# Nanobody mutations against a FeoA-like protein from Lacticaseibacillus

An arginine on a helix, its charged side chain beside a glycine-rich loop, is the most distinctive residue of this site. The target is the ferrous iron transporter FeoA-like domain-containing protein from Lacticaseibacillus, possibly represented here by one domain, and the binder is a nanobody (VHH). All structures and binding effects are computed, and none is measured.

Target sequence: MSAMQALIDVRESGAYLLMSVGGSGALRRHLAEMGLVVGKKVTVVQPASKLSGMVIFFQGQRLAISDEIASLLVVRPFAMDADTPAIALADLPLRQAGLIRTIKGDPSLRHRLMDMGLTKGTLVKIHQIAPLGDPIELAVRGYKLSIRKQDAAHVLVTEVTSDGDT

Starting nanobody: QVQLVETGGGLVQPGGSLRLSCTASGFDFELRLMTWYRQAPGKQRELVAVIKDSNDDPNYTDSVRGRFTISRDNTKNMVYLQMNSLKPEDTAVYYCNVLGSRSWGQGTQVTVSS

Computed backbone of the complex, before any changes:
Amino acid sequence: MSAMQALIDVRESGAYLLMSVGGSGALRRHLAEMGLVVGKKVTVVQPASKLSGMVIFFQGQRLAISDEIASLLVVRPFAMDADTPAIALADLPLRQAGLIRTIKGDPSLRHRLMDMGLTKGTLVKIHQIAPLGDPIELAVRGYKLSIRKQDAAHVLVTEVTSDGDT
Amino acid sequence: QVQLVETGGGLVQPGGSLRLSCTASGFDFELRLMTWYRQAPGKQRELVAVIKDSNDDPNYTDSVRGRFTISRDNTKNMVYLQMNSLKPEDTAVYYCNVLGSRSWGQGTQVTVSS
């Protein structure tokens, strides 16, 4: 089982998955410009303390983040390890979530999928599947995205604990 | 200033249901993420559920997933927690809050007694 918590309350160094981003619309937009969006992995290097703010490792850099920002980020421990099997996104059951591990296919396909927001380390959830089985609607980074089943077959994910409601 | 009033707690048998309500004021409710926390005797307050500025894609801690449902009504500035299939380990004082706030209401006691 994994415990969900505000990032400010994290007491152990390690990898975490960003589940929610709070704050005003302007603040959320600024955090998104930094790449701090739902579904991203952040590594806590130094938990917040009275003497110092939290230090994270993110996108190849160490970043100090304020207590205010840390209080607006909801995380859970990164439960996936390197040995966890991956499945195609097209095979992920309805209402289940997966963390994108890799995208297969030719460069043109991979580029298009990445432009849609389907990048390594992104959390996706199967929101609904059209009656004919295609397209598949995903919940990604707080928005809905339709994808062809054929394209979803090229996205490999690791299953994670899903939230049951949409 | 943030004000939060939790109601709906009570004594219930295992397997029973309760619906908690939270009235929120003192901030721009429609644009903020709302949360439910709980604190069992002798334990730290833990985050239970988070709802975004709409009812889409709420997040739950693993121990309540599938049993609890968080929702909001932006016209009434209300947040709800529907708790089904209650277990003795759900016994706690339940608090709602806006994400990031350090101000707490008095909470509402939920007791699940076998």
């Amino acid at each position: 089982m994994s415990a969900m918590q505000a990032l400010i309350d994290v007491r152990e160094s390690g990898a975490y998955l960003l589940m929610s981003v709070g704050g005003s619309g302007a603040l959320r937009r600024h955090l998104a410009e930094m790449g701090l969006v739902v579904g991203k992995k952040v590594t806590v290097v130094q938990p917040a303390s009275k003497l110092s703010g939290m230090v994270i490792f993110f996108q190849g850099q160490r970043l100090a983040i304020s207590d205010e920002i840390a209080s607006l980020l909801v995380v859970r421990p990164f439960a996936m390890d390197a040995d966890t099997p991956a499945i195609a996104l097209a095979d992920l059951p309805l209402r289940q979530a997966g963390l994108i591990r890799t995208i297969k296919g030719d460069p043109s396909l991979r580029h298009r999928l990445m432009d849609m927001g389907l990048t390594k380390g992104t959390l996706v959830k199967i929101h609904q599947i059209a009656p004919l089985g295609d397209p598949i609607e995903l919940a990604v980074r707080g928005y809905k995205l339709s994808i062809r089943k054929q394209d979803a077959a090229h996205v490999l994910v690791t299953e994670v604990t899903s939230d049951g409601d949409t | 200033q943030v004000q939060l009033v939790e109601t709906g707690g009570g004594l219930v048998q295992p397997g029973g249901s309760l619906r908690l309500s939270c009235t929120a004021s003192g901030f721009d409710f429609e644009l903020r993420l709302m949360t439910w926390y709980r604190q069992a005797p002798g334990k730290q307050r833990e985050l239970v559920a988070v709802i975004k500025d709409s009812n889409d894609d709420p997040n739950y801690t693993d121990s309540v997933r599938g049993r609890f449902t968080i929702s909001r009504d932006n016209t009434k500035n209300m947040v709800y927690l529907q708790m089904n299939s209650l277990k003795p380990e759900d016994t706690a004082v339940y608090y709602c809050n806006v994400l990031g706030s350090r101000s707490w209401g008095q909470g509402t006691q939920v007791t699940v007694s076998s």

Residues are numbered sequentially along each chain rather than by an antibody scheme. Initially, the target's Arg28 forms a salt bridge with the nanobody's Asp53. The nanobody's Leu47, Val50 and Leu99 cover a nonpolar patch that includes target Met4, Leu72 and Val74, and its Tyr60 and Asp62 engage target Arg76. Every mutation is in the nanobody, and each step is compared with the baseline, the best design so far.

## Step 1: asparagine 59 to leucine

Changing asparagine 59 to leucine in CDR2 leaves predicted binding about the same. Asn59 packs against target Met4 and Met19 and hydrogen bonds to Ser20 and the Met19 backbone. Leucine keeps the packing without those bonds, while nanobody Asp57 gains a salt bridge to target Lys125. These changes may offset each other. The baseline keeps Asn59.

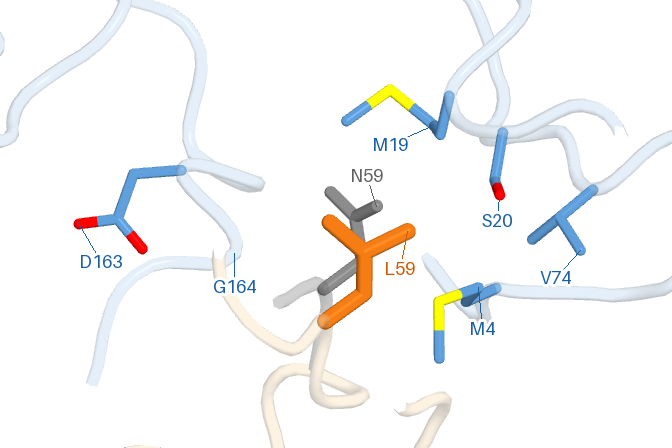
Asparagine 59 to leucine near target Met4, Met19 and Ser20, with the old side chain gray, the new one orange and target residues blue. Throughout, dashed lines are the polar contacts of just the one model drawn; a bond that most other predictions lack is treated as absent in the text.

## Step 2: leucine 33 to asparagine, aspartate 53 to tyrosine, aspartate 56 to serine and aspartate 57 to tryptophan

Together these mutations give a large predicted loss, and the complex cannot be modelled reliably. In the baseline, Leu33 of CDR1 rests on target Gly22 and Asp53 pairs with Arg28, while Asp56 and Asp57 of CDR2 make no persistent contact. Tyrosine cannot form that salt bridge, but no single mutation can be blamed. None is kept.

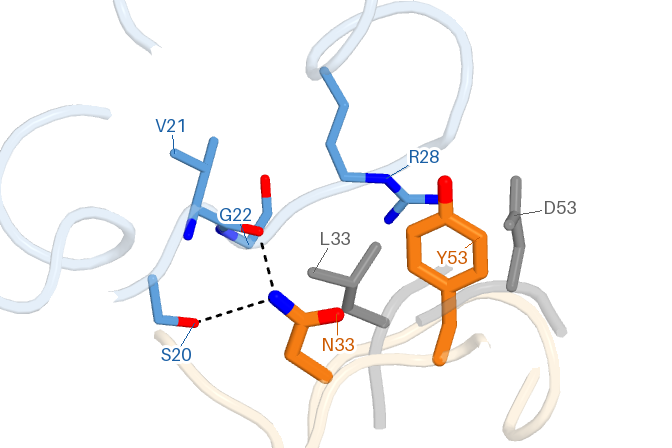
Leucine 33 to asparagine and aspartate 53 to tyrosine, with target Ser20, Gly22 and Arg28.

## Step 3: arginine 32 to lysine, valine 50 to isoleucine, lysine 52 to arginine and glycine 100 to arginine

A large predicted loss follows this combination, which has no dependable placement on the target. Before mutation, Val50 packs against target Met4 and Val74, Arg32 grazes Gly23, Gly100 grazes Ser71 and Leu72, and Lys52 has no stable partner. Three mutations are conservative, so arginine replacing glycine is a plausible but unisolated cause. The baseline stands.

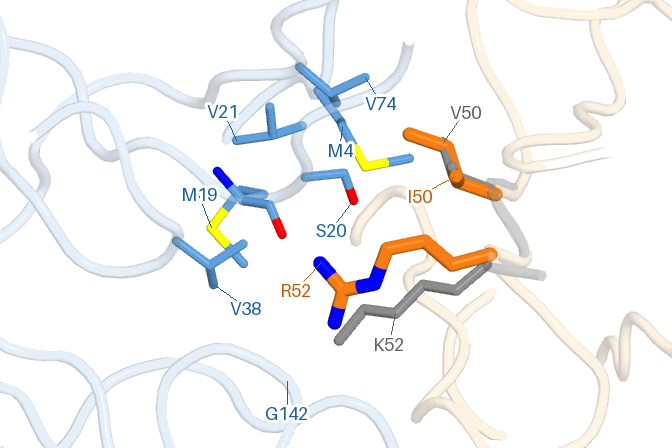
Valine 50 to isoleucine and lysine 52 to arginine, laid onto the earlier pose near target Met4, Ser20 and Val74.

## Step 4: glycine 100 to serine

Glycine 100 to serine, in CDR3, produces a large predicted loss. The glycine makes only glancing contact with target Ser71 and Leu72, yet the mutant has no credible modelled complex. There may be no room for a side chain, or the loop may need a backbone conformation that glycine adopts most easily. Gly100 stays.

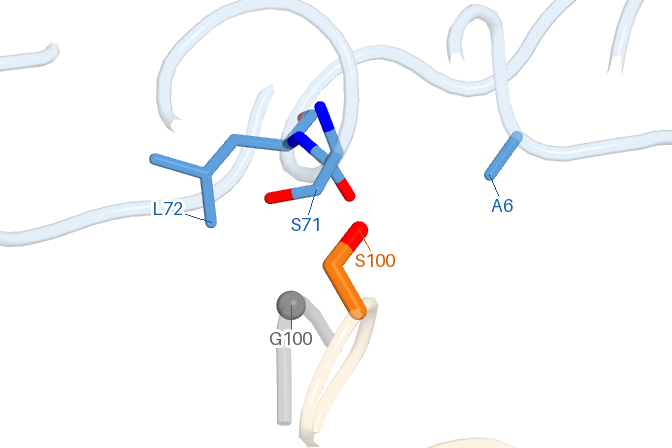
Glycine 100 to serine, superposed on the earlier pose beside target Ala6, Ser71 and Leu72.

## Step 5: leucine 99 to valine

With leucine 99 changed to valine, the predicted loss is large. This CDR3 leucine lies against target Leu72 and Val74, and the mutant's position on the target is uncertain. Valine is also nonpolar, but it is shorter and branches nearer the backbone, so it may not reach the same patch. Leu99 is retained.

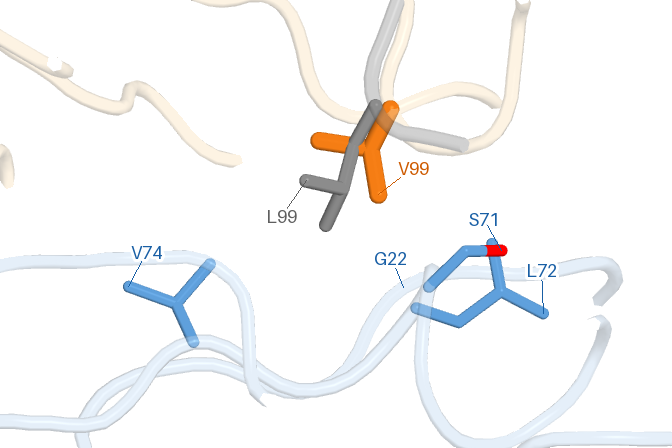
Leucine 99 to valine, laid onto the earlier pose near target Leu72 and Val74.

## Step 6: leucine 33 to arginine

Leucine 33 to arginine brings a large predicted loss. Leu33 sits on target Gly22, where the absence of a side chain lets the nanobody approach the backbone closely. No reliable complex emerges with arginine, whose length and charge may be hard to accommodate there. The mutation is discarded.

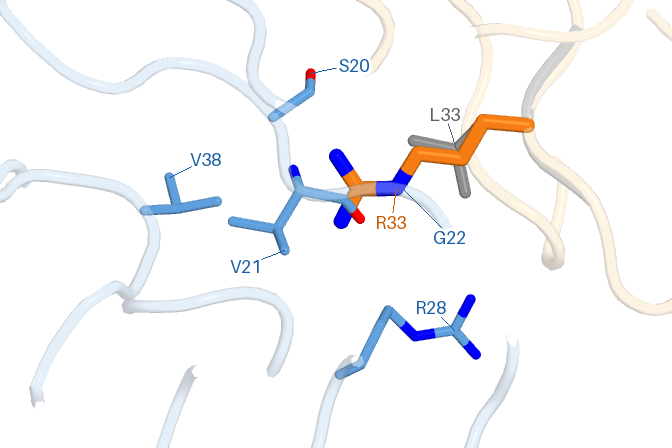
Leucine 33 to arginine, placed on the earlier pose with target Ser20, Gly22 and Arg28.

## Step 7: glycine 100 to arginine

On its own, glycine 100 to arginine causes a large predicted loss. The light contact with target Ser71 and Leu72 gives way to an unresolved binding mode. This mutation could therefore suffice to explain step 3. Since serine fares similarly, the loss of glycine probably matters more than the added charge. The baseline is unchanged.

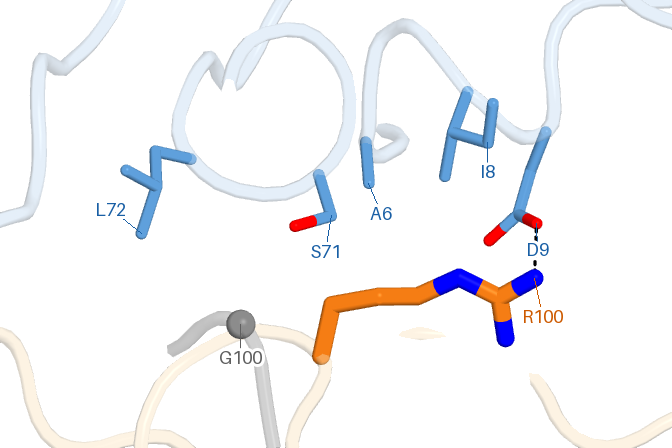
Glycine 100 to arginine near target Ala6, Ile8, Ser71 and Leu72.

## Step 8: proline 58 to isoleucine

Proline 58 to isoleucine, in CDR2, yields a predicted gain. Proline has no lasting target contact, whereas Ile58 makes a main-chain hydrogen bond with the backbone of Gly164, near the target's C-terminus. Removing proline frees an amide NH and relaxes the backbone, which may matter more than the isoleucine side chain. This design becomes the baseline.

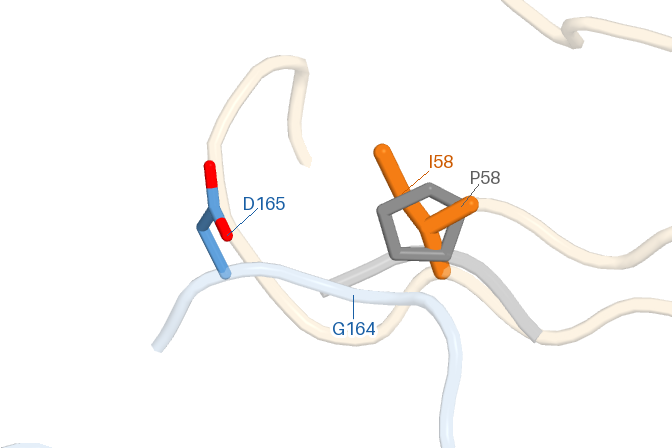
Proline 58 to isoleucine with target Gly164 and Asp165.

## Step 9: aspartate 56 to asparagine

Predicted binding is essentially unchanged by aspartate 56 to asparagine. Asp56 brushes target Asp165 and Thr166, and Asn56 brushes only Asp165. Elsewhere, nanobody Asp62 loses a hydrogen bond to the target's Ser2 backbone. Removing a negative charge near an aspartate might seem useful, but the contact is probably too marginal to matter. Asp56 remains.

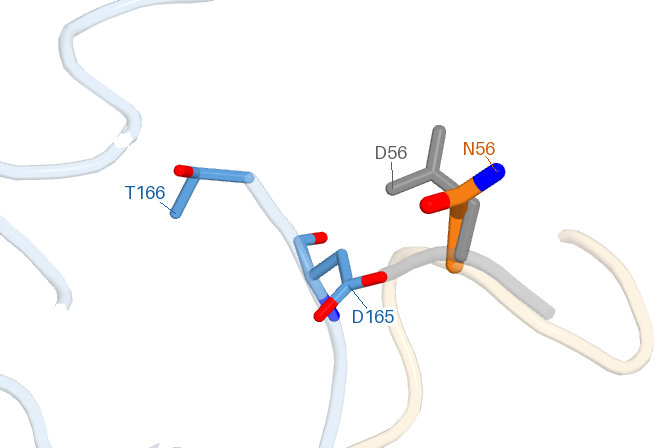
Aspartate 56 to asparagine beside target Asp165 and Thr166.

## Step 10: leucine 31 to glutamate, leucine 33 to asparagine, lysine 52 to aspartate and aspartate 53 to tryptophan

These four mutations together deliver a large predicted gain. In CDR1, Glu31 keeps the backbone hydrogen bond that Leu31 makes to target Arg28 and adds packing against Ser24. Asn33 still covers Gly22 and now hydrogen bonds to Ser20 and the Val21 backbone. In CDR2, neither Lys52 nor Asp53 has a steady contact in the current baseline, whereas Asp52 hydrogen bonds to target Ser20 and Trp53 lies against Arg28.

Short polar groups suit a serine and exposed backbone, and an aromatic ring suits arginine's flat cationic group. These matches plausibly outweigh the loss of nanobody Val50's contact with Val74, Asn59's bond to Ser20 and Tyr60's backbone bond to Asp163. No mutation can be credited alone, and Asn33 also appears in step 2, so context matters. All four enter the baseline.

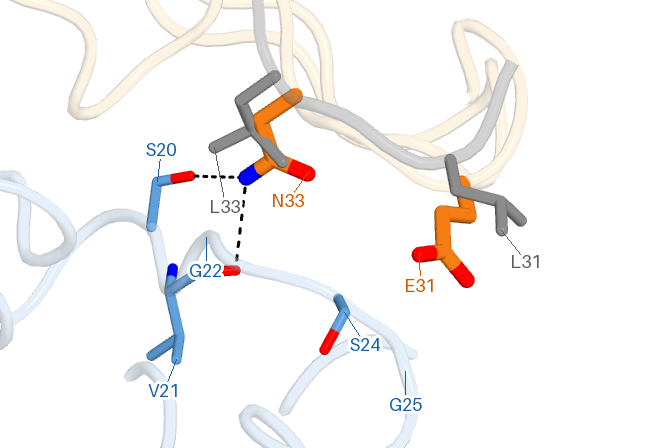
Leucine 33 to asparagine and leucine 31 to glutamate along target Ser20, Val21, Gly22, Ser24 and Gly25.

## Step 11: leucine 99 to phenylalanine

A large predicted loss accompanies leucine 99 to phenylalanine. Leucine's packing on target Leu72 and Val74 has no trustworthy counterpart in the mutant model. As smaller valine also loses on an earlier baseline, the position appears to select for shape as well as nonpolar character. Leu99 stays.

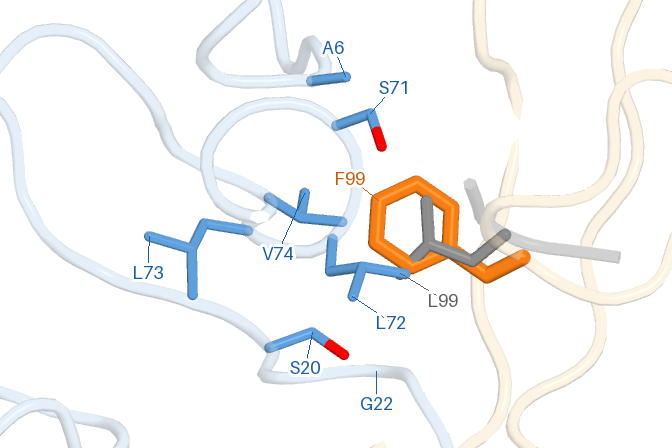
Leucine 99 to phenylalanine near target Ser71, Leu72 and Val74.

## Step 12: aspartate 57 to asparagine

Aspartate 57 to asparagine results in a predicted gain. Asp57 only skims target Lys125, while Asn57 hydrogen bonds to the Met19 backbone. Nanobody Glu31 and Asp62 also gain bonds to the backbones of target Gly25 and Ser2, respectively. Asparagine is similar in size to aspartate but can donate a hydrogen bond, which may suit the exposed strand. Asn57 is carried forward.

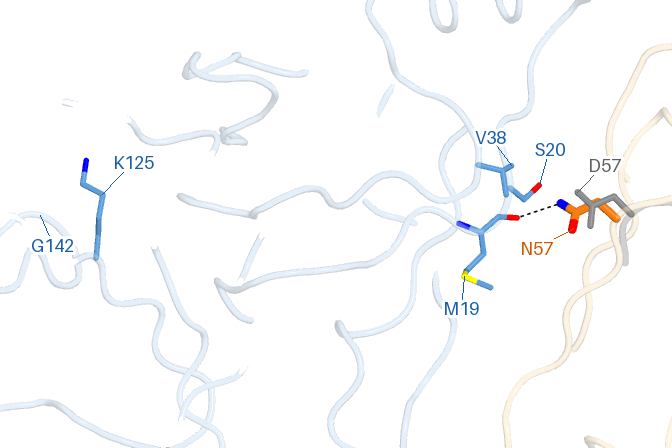
Aspartate 57 to asparagine with target Met19, Ser20 and Lys125.

## Step 13: asparagine 33 to serine, valine 50 to threonine, aspartate 52 to arginine and glycine 100 to arginine

The predicted loss for this set is large, with no well-defined complex. It replaces Asn33 and Asp52, both hydrogen bonded to target Ser20, and makes Val50 polar where it packs against Met4 and Ser20. It also includes Arg100, which loses by itself in step 7, so little can be concluded about the other three. The baseline holds.

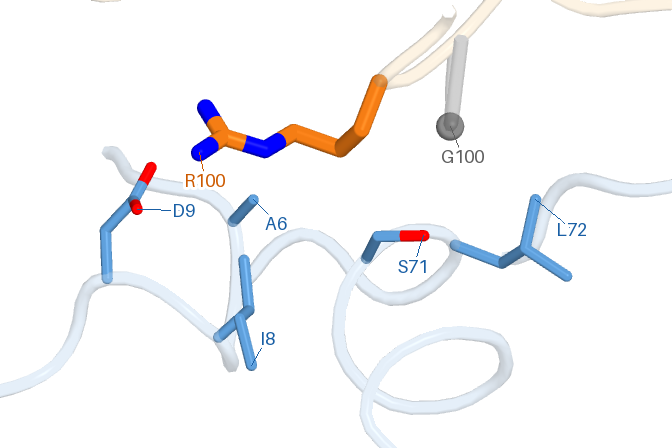
Glycine 100 to arginine, overlaid on the earlier pose near target Ala6, Ser71 and Leu72.

## Step 14: asparagine 33 to aspartate, valine 50 to tyrosine, asparagine 57 to aspartate and arginine 102 to phenylalanine

This group leads to a large predicted loss and leaves the binding mode in doubt. Aspartates would remove the side-chain donors that Asn33 and Asn57 offer to the target's Val21 and Met19 backbones. Tyrosine may crowd Met4 and Ser20, where Val50 fits, while Arg102 of CDR3 only grazes target Ile8 and Asp67. The contributions cannot be separated, and none of the mutations is adopted.

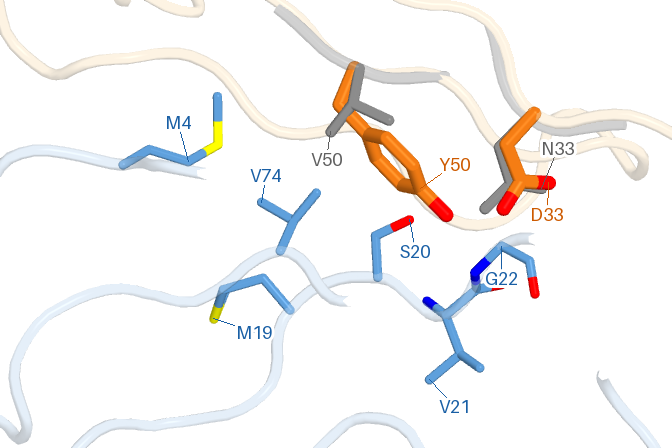
Valine 50 to tyrosine and asparagine 33 to aspartate, laid onto the earlier pose with target Met4, Ser20 and Val21.

## Step 15: asparagine 57 to tryptophan

Asparagine 57 to tryptophan gives a predicted loss. Trp57 preserves a hydrogen bond to the target's Met19 backbone and adds packing against Val38, Leu123, Lys125 and Ala139, while nanobody Asp62 loses its bond to Ser2. The contacts do not clearly explain the result, since a similar loss at Asp62 is tolerated in step 9. Asn57 is kept.

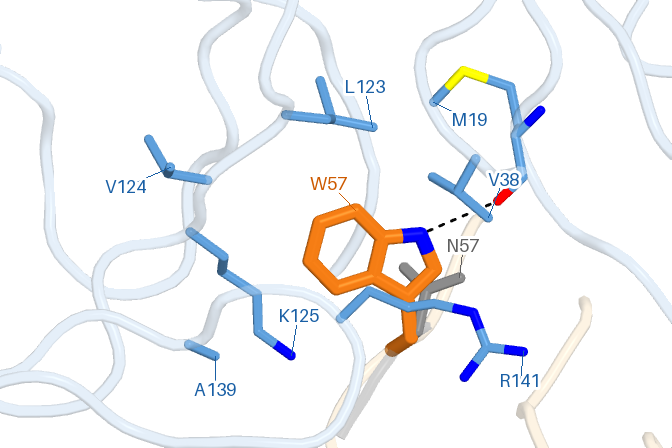
Asparagine 57 to tryptophan, with the old binder laid onto the new pose near target Met19, Val38, Leu123, Lys125 and Ala139.

## Final design

The best design is that of step 12, with a confidently modelled interface and a large predicted gain over the start. It carries Glu31, Asn33, Asp52, Trp53, Asn57 and Ile58, although the Ile58 bond to target Gly164 is not among its final contacts.

Final nanobody: QVQLVETGGGLVQPGGSLRLSCTASGFDFEERNMTWYRQAPGKQRELVAVIDWSNDNINYTDSVRGRFTISRDNTKNMVYLQMNSLKPEDTAVYYCNVLGSRSWGQGTQVTVSS

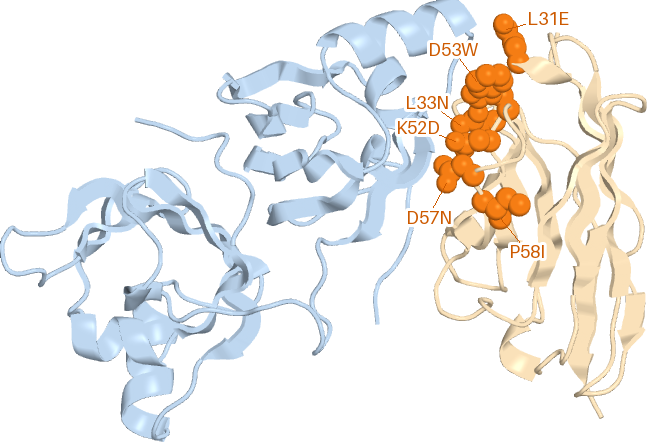
The final complex, with the target pale blue, the nanobody pale orange and side chains that differ from the start as orange spheres.

## What the target wants from a binder

The predictions favor short, polar side chains along the target's Met19 to Val21 strand, supplied by nanobody Asn33, Asp52 and Asn57. Asn59 joins them, although leucine does about as well in the starting design. Glu31 against the glycine-rich loop and Trp53 against Arg28 are favored as part of a set with Asn33 and Asp52. Isoleucine is preferred to proline at position 58.

The modelled interface also rests on nanobody Leu47, Val50 and Leu99 covering target Met4, Leu72 and Val74, and on the Tyr60 backbone and acidic Asp62 engaging Arg76. Positions 47, 60 and 62 are untested, and position 50 is varied only in combinations.

The predictions argue most strongly against replacing Leu99 or Gly100 and against arginine at position 33. They also disfavor tryptophan at position 57 despite its extra packing. Overall, they favor side chains that fit closely and pair with the target's exposed backbone.